Client: My target is Cmr5, a bacterial protein associated with type III-B CRISPR systems. What is the site like?

Consultant: It is mostly helical, with hydrophobic patches among lysines, arginines and polar side chains. All the structures and binding effects we discuss, however plausible, are computed rather than measured.

Client: Here is the target: MEFSKAELEKAISLLSSTIINCEKMQLKFSEGTSQHSLLRNRIKALYISKSLLSWDKTTNYTRKDLREALPPIVSIINKTKKAQSKYEKGSSQFNRFQHIIQAMLISKTFIESQINIDSEL

And the starting nanobody: QVQLVESGGGLVQPGGSLRLSCAASGFDSSEYSSYEMGWFRQAPGQGLEAVAAISGDGSSTYYADSVKGRFTISRDNSKNTLYLQMNSLRAEDTAVYYCAAGNVFDRDDFGLFEYWGQGTLVTVSS

Predicted structure:
């Protein structure tokens, strides 16, 4: 892992606020809708990410849980990059999106690393 | 510290018009423009629906098919304000309308929204 303490702390903070906002939004959708399911999967992936970055061992995630967390994290990366692309590099809009992208890239790295560790029988 | 407060809701007859406002406080003037903004609504007994969204600089907009041609989203970044002009209102437009700030993705995935208002009720009834 080649991330500074400051980068990890910022990523954890962004993960925490993103979880809270996704949970508030999920409450507004009915169970059984595609929007509710999308948010449920996204929220779980964000919790897994936060747990790994924080070294929080109070929740054990299976290897299946880790593999299933990657698509929601990658989805946020891709969609945030697309939204960012309409802004000039160095603008305040671009920079705000870049912080989100960086937090999700760190999360992806930690999930992938944990999957590789768990693949050893 | 950041707050979004909607206003302009009320009772209106079918075919009427309303203009909703969303006042954002707790942002400095350059910070507000870094947020994409959206209007969402929730009718009684229904799930949340994305109504309209606008890019940080106002150059790109999105509308739900149900409101295209009738509603216009706009923003004034110098006043930290978001607007929704609603024309040709129908009974099915009756809902609580919410202002939200964050990242707008697409119609199937509304995005990541950091701040939400408390909502303003719009009732369209004869």
């Amino acid at each position: 892992m080649e991330f500074s303490k400051a980068e990890l702390e910022k990523a954890i903070s962004l993960l925490s606020s993103t979880i809270i906002n996704c949970e508030k939004m999920q409450l507004k959708f009915s169970e059984g809708t595609s929007q509710h399911s999308l948010l449920r999967n996204r929220i779980k992936a964000l919790y897994i990410s936060k747990s790994l970055l924080s070294w929080d061992k109070t929740t054990n995630y299976t290897r299946k849980d880790l593999r299933e967390a990657l698509p929601p994290i990658v989805s946020i990366i891709n969609k945030t990059k697309k939204a960012q692309s309409k802004y000039e590099k160095g603008s305040s809009q671009f920079n705000r999106f870049q912080h989100i992208i960086q937090a999700m890239l760190i999360s992806k790295t930690f999930i992938e690393s944990q999957i590789n560790i768990d693949s050893e029988l | 510290q950041v707050q979004l407060v909607e206003s302009g809701g009320g009772l209106v007859q079918p075919g009427g018009s309303l203009r909703l406002s969303c006042a954002a406080s707790g942002f400095d003037s350059s910070e507000y423009s870094s947020y994409e903004m959206g209007w969402f609504r929730q009718a009684p007994g229904q799930g949340l629906e994305a109504v309209a969204a606008i890019s940080g600089d106002g150059s790109s907009t999105y509308y739900a098919d149900s409101v295209k041609g009738r509603f216009t989203i706009s923003r004034d970044n110098s006043k930290n304000t978001l607007y929704l002009q609603m024309n040709s209102l129908r009974a099915e437009d009756t809902a609580v309308y919410y202002c939200a700030a964050g990242n707008v993705f697409d119609r199937d995935d509304f995005g990541l929204f950091e701040y939400w208002g408390q909502g303003t009720l719009v009732t369209v009834s004869s």

Numbering is sequential along each chain. Does the nanobody's Glu36Gln mutant hold on to the target more tightly?

Consultant: Seemingly not; its predicted grip loosens greatly. Glu36, in CDR1, forms a salt bridge with target Lys86, hydrogen-bonds to Tyr87 and rests against Phe97. Glutamine keeps the size but drops the charge, and no reliable pose emerges, which suggests the charge matters.

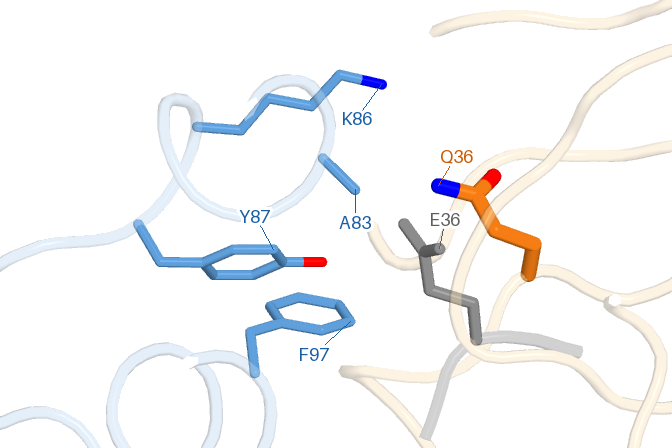
Glu36Gln, with the old side chain gray, the new one orange, and target Ala83, Lys86, Tyr87 and Phe97 blue. Each close-up shows one of several predicted models, with close polar atoms joined by dashes; the description keeps to bonds found in a majority of the models.

Client: Does Asp57Leu bind more tightly than the running best, still the starting design?

Consultant: Yes, more tightly in the prediction, so it carries forward. Either side chain at this CDR2 position only grazes target Tyr87 and Gln93. Elsewhere, the binder gains packing against target Met25 and Lys28 but loses polar contacts with Asn21 and Arg96. The local contacts don't explain the improvement.

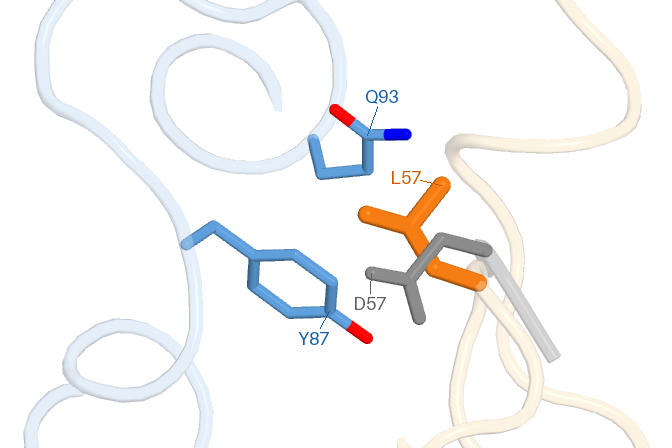
Asp57Leu beside target Tyr87 and Gln93.

Client: Is Asn103Glu + Phe105Leu a stronger binder than the running best, or a weaker one?

Consultant: A far weaker one, as modelled, with no dependable pose. In CDR3, Asn103 hydrogen-bonds to target Arg96 and touches Phe97, while binder Phe105 lies against target Lys79. A charge beside an aromatic ring could be costly, as could the smaller leucine, but their effects can't be separated.

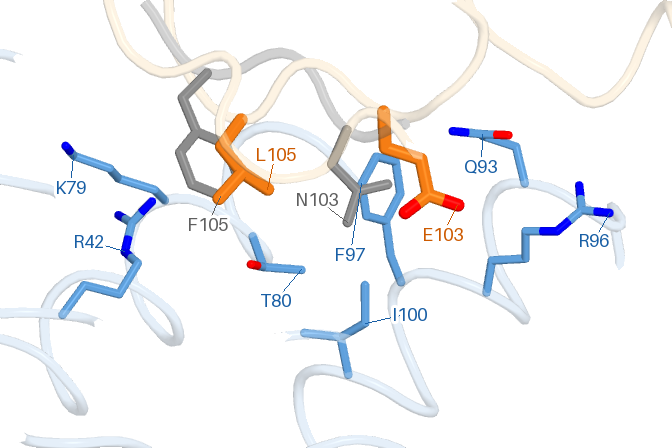
Asn103Glu + Phe105Leu among target residues including Lys79, Arg96 and Phe97.

Client: True or false: Phe113Ile would outperform the running best.

Consultant: True, it is predicted to, and it joins Leu57. In CDR3, Phe113 leans on target Met25, whereas isoleucine only brushes Asn21. However, binder Leu112 now packs against target Ile76 and Lys79, and binder Phe105 against target Lys86, though some other packing is lost. The smaller side chain may let the loop settle better.

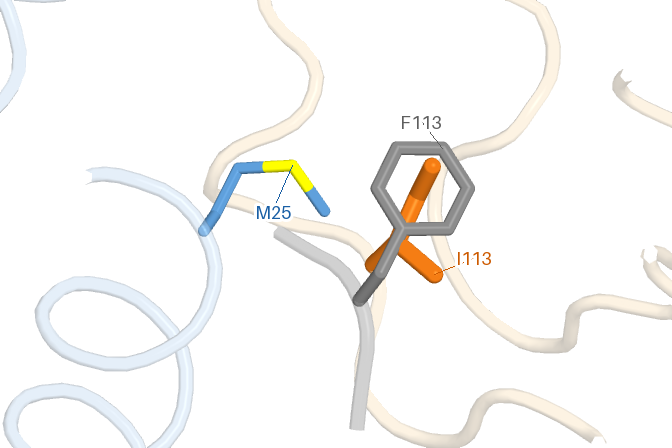
Phe113Ile with target Met25.

Client: If Asp106Lys were adopted, would it be worth keeping?

Consultant: No, predicted binding declines steeply. Asp106 in CDR3 forms a salt bridge with target Lys79, and the mutant has no trustworthy pose. Reversing the charge probably turns that attraction into repulsion.

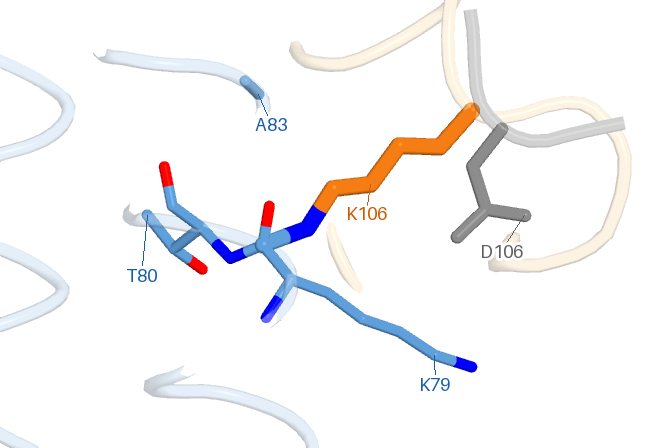
Asp106Lys near target Lys79, Thr80 and Ala83.

Client: I'm deciding whether to order Glu36Ile. Does it bind better or worse than the running best?

Consultant: Much worse; computed binding drops. Isoleucine makes no lasting target contact, giving up glutamate's links to target Lys86, Tyr87 and Phe97. Nearby, binder Ser33 loses its backbone hydrogen bond to target Gln93. Hydrophobicity is apparently no substitute for the carboxylate, even beside aromatic rings.

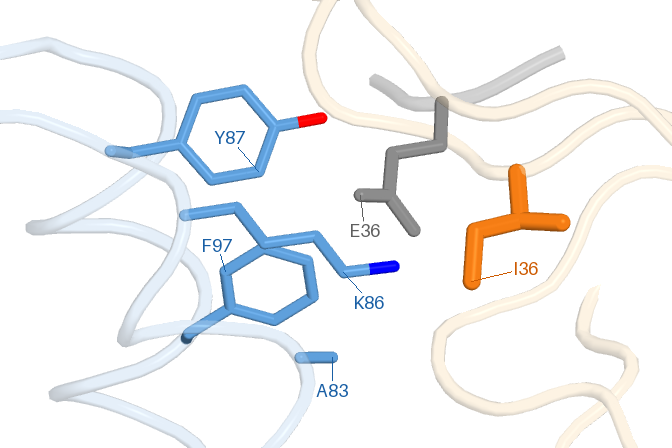
Glu36Ile with target Ala83, Lys86, Tyr87 and Phe97.

Client: Does Glu36Tyr + Asp108Leu hold on more tightly?

Consultant: Seemingly not; its modelled grip loosens. Binder Tyr36 finds no steady partner, so the salt bridge to target Lys86 goes. In CDR3, Asp108 has a backbone hydrogen bond to target Gln35, while leucine only skims that residue and Leu38. The pose also shifts, rearranging CDR1's hydrogen bonds. Losing Glu36 is a plausible cause, but either mutation could contribute.

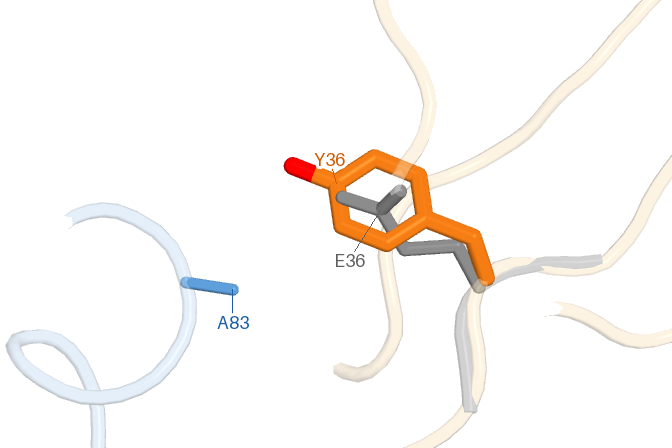
Glu36Tyr near target Ala83, with the old binder laid onto the new pose.

Client: Does Tyr35Gln + Ile113Tyr bind more tightly than the running best?

Consultant: No, far less tightly by prediction, and no convincing pose appears. Tyr35 in CDR1 lies against target Arg96, while binder Ile113 hardly reaches target Asn21. Removing a ring at the first position or adding one at the second could be responsible.

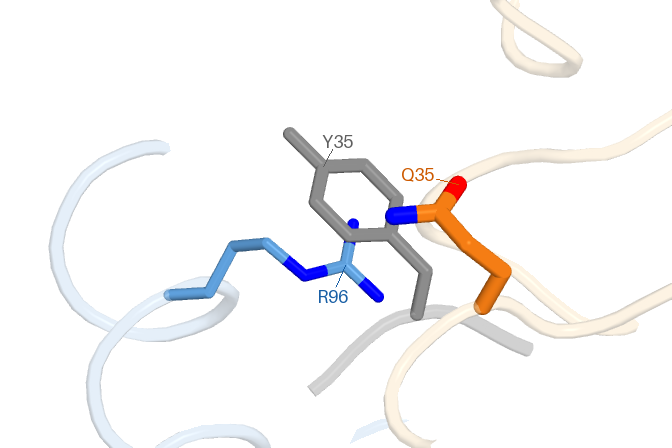
Tyr35Gln beside target Arg96.

Client: Which describes Gly111Thr, a stronger binder or a weaker one?

Consultant: A much weaker one, computationally, without a reliable pose. Gly111 in CDR3 lightly touches target Cys22, Met25, Leu39 and Arg42. There may be no room for a branched side chain, or the loop may need glycine's backbone freedom.

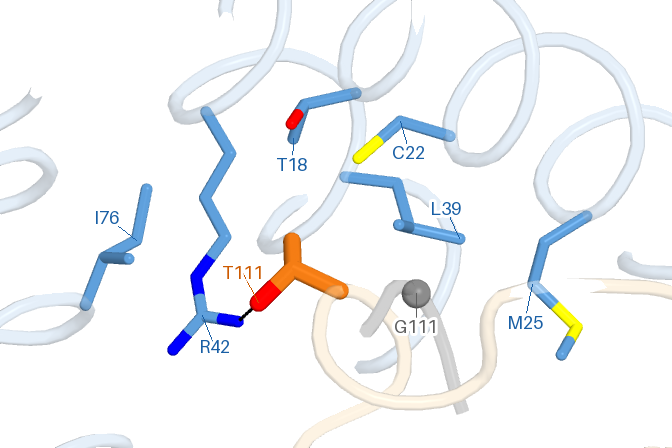
Gly111Thr amid target residues including Cys22, Met25, Leu39 and Arg42.

Client: True or false: Ser34Thr + Glu114Asp would outperform the running best.

Consultant: True, according to the prediction, and both carry forward. In CDR1, Thr34 keeps serine's contacts with target Ser92 and Arg96 and adds packing against Gln93, plausibly through its extra methyl group. In CDR3, the shorter Asp114 trades a salt bridge with target Arg96 for a hydrogen bond to Asn21. Binder Leu57 also settles against target Gln93. Neither mutation can be credited alone.

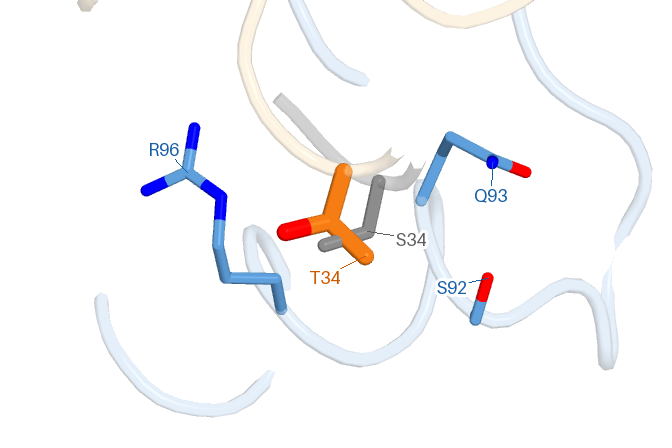
Ser34Thr with target Ser92, Gln93 and Arg96.

Client: Would Thr34Ser + Phe110Tyr be worth keeping?

Consultant: No, binding is expected to decline. Binder positions 34 and 57 both lose their packing against target Gln93. In CDR3, Phe110 rests on target Met25, whereas tyrosine only grazes Met25 and Phe29. Its hydroxyl may suit that hydrophobic patch poorly, but the lost methyl could matter too.

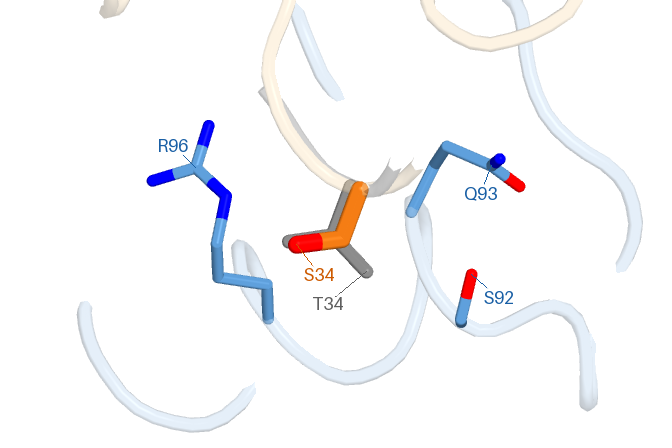
Thr34Ser with target Ser92, Gln93 and Arg96.

Client: I'm considering ordering Ser55Ile. Does it bind better or worse?

Consultant: Far worse; predicted binding drops. Serine and isoleucine at this CDR2 position both sit against target Tyr87, so the contacts don't account for the loss. Crowding by the larger side chain is only a guess.

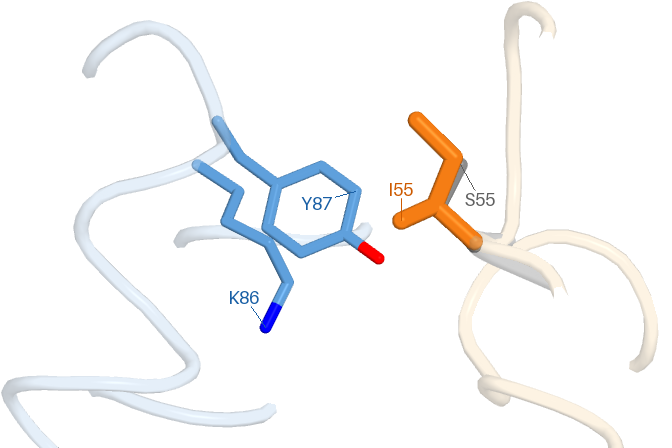
Ser55Ile beside target Lys86 and Tyr87.

Client: Does Tyr35Gln by itself hold on more tightly?

Consultant: Seemingly not; its computed grip loosens drastically, leaving no dependable pose. This mutation is therefore damaging even without Ile113Tyr. The tyrosine ring probably offers target Arg96 a broad, flat surface that glutamine cannot.

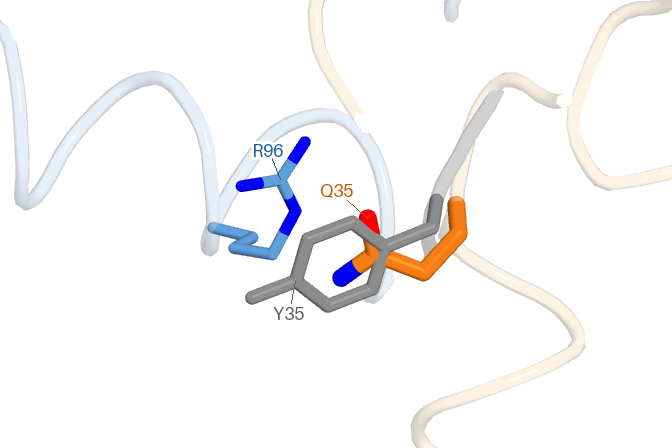
Tyr35Gln near target Arg96, with the mutant laid onto the earlier design's pose.

Client: Does Asn103Val bind more tightly than the running best?

Consultant: Yes, more tightly as modelled, and it is kept. In the running best, binder Asn103 hydrogen-bonds to the backbone of target Lys79; valine instead packs against Phe97. Other contacts shift, with framework Leu48 regaining target Lys28 and Phe29. A compact hydrophobic side chain seems to suit the aromatic neighbor, which also fits the poor result for the pair containing Asn103Glu.

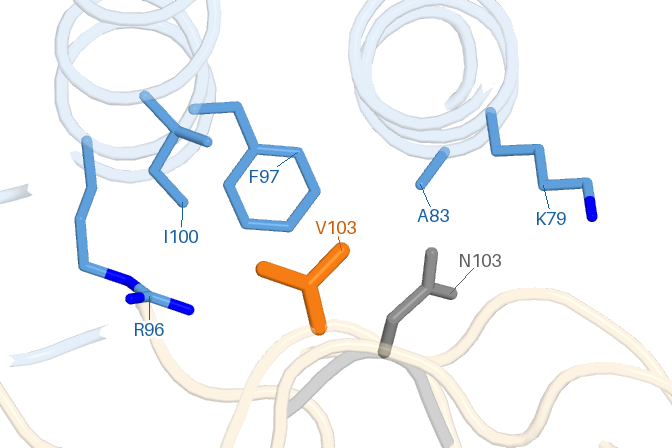
Asn103Val among target Lys79, Ala83, Arg96, Phe97 and Ile100.

Client: Is Phe105Leu + Asp109Leu a stronger binder or a weaker one?

Consultant: A far weaker one, by prediction. Asp109 in CDR3 forms salt bridges with target Arg42 and Lys79 and touches Leu38, while leucine there holds no steady contact. Binder Leu105 still meets target Lys79 but loses Thr80. The missing charge is a likely cause, although Phe105Leu is never seen alone.

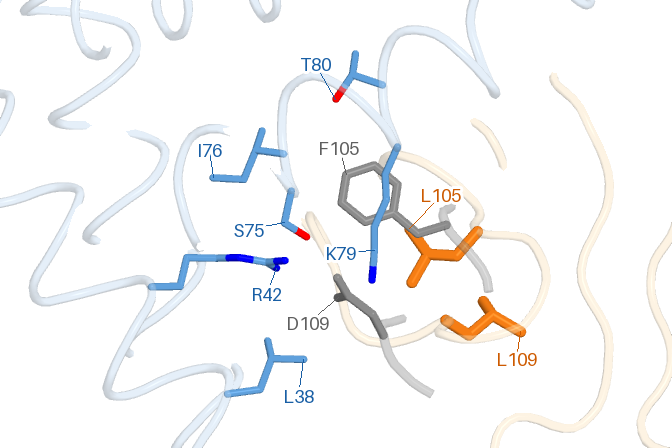
Phe105Leu + Asp109Leu with target residues including Leu38, Arg42, Lys79 and Thr80.

Client: Which design comes out best overall?

Consultant: The one carrying Ser34Thr + Asp57Leu + Asn103Val + Phe113Ile + Glu114Asp. It is predicted to bind far better than the start, and its interface is modelled with confidence.

Its sequence is: QVQLVESGGGLVQPGGSLRLSCAASGFDSSEYSTYEMGWFRQAPGQGLEAVAAISGLGSSTYYADSVKGRFTISRDNSKNTLYLQMNSLRAEDTAVYYCAAGVVFDRDDFGLIDYWGQGTLVTVSS

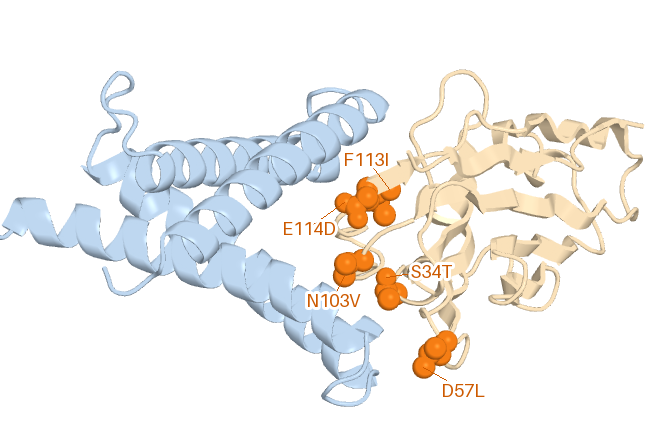
The whole final complex, with the target pale blue, the binder pale orange and side chains that differ from the start as orange spheres.

Client: So what does this target want from a binder?

Consultant: The predictions favor acidic side chains facing its basic ones: binder Glu36 at target Lys86, binder Asp106 near target Lys79, and binder Asp109 at target Arg42 and Lys79. In the final model, target Arg96 is another focus, held by the binder's Thr34, aromatic Tyr35 and Asp114, which here forms a salt bridge with it.

They also favor hydrophobic packing from the binder's Val103 against target Phe97, its Phe110 and Ile113 around target Met25, and its Leu57 beside target Gln93. Support for binder Thr34, Asp109, Phe110 and Asp114, and for keeping Phe105, is less direct because those positions change only in pairs.

On the binder, the predictions argue against removing or reversing those negative charges, giving up the ring at position 35, or putting larger, branched side chains in place of Ser55 and Gly111.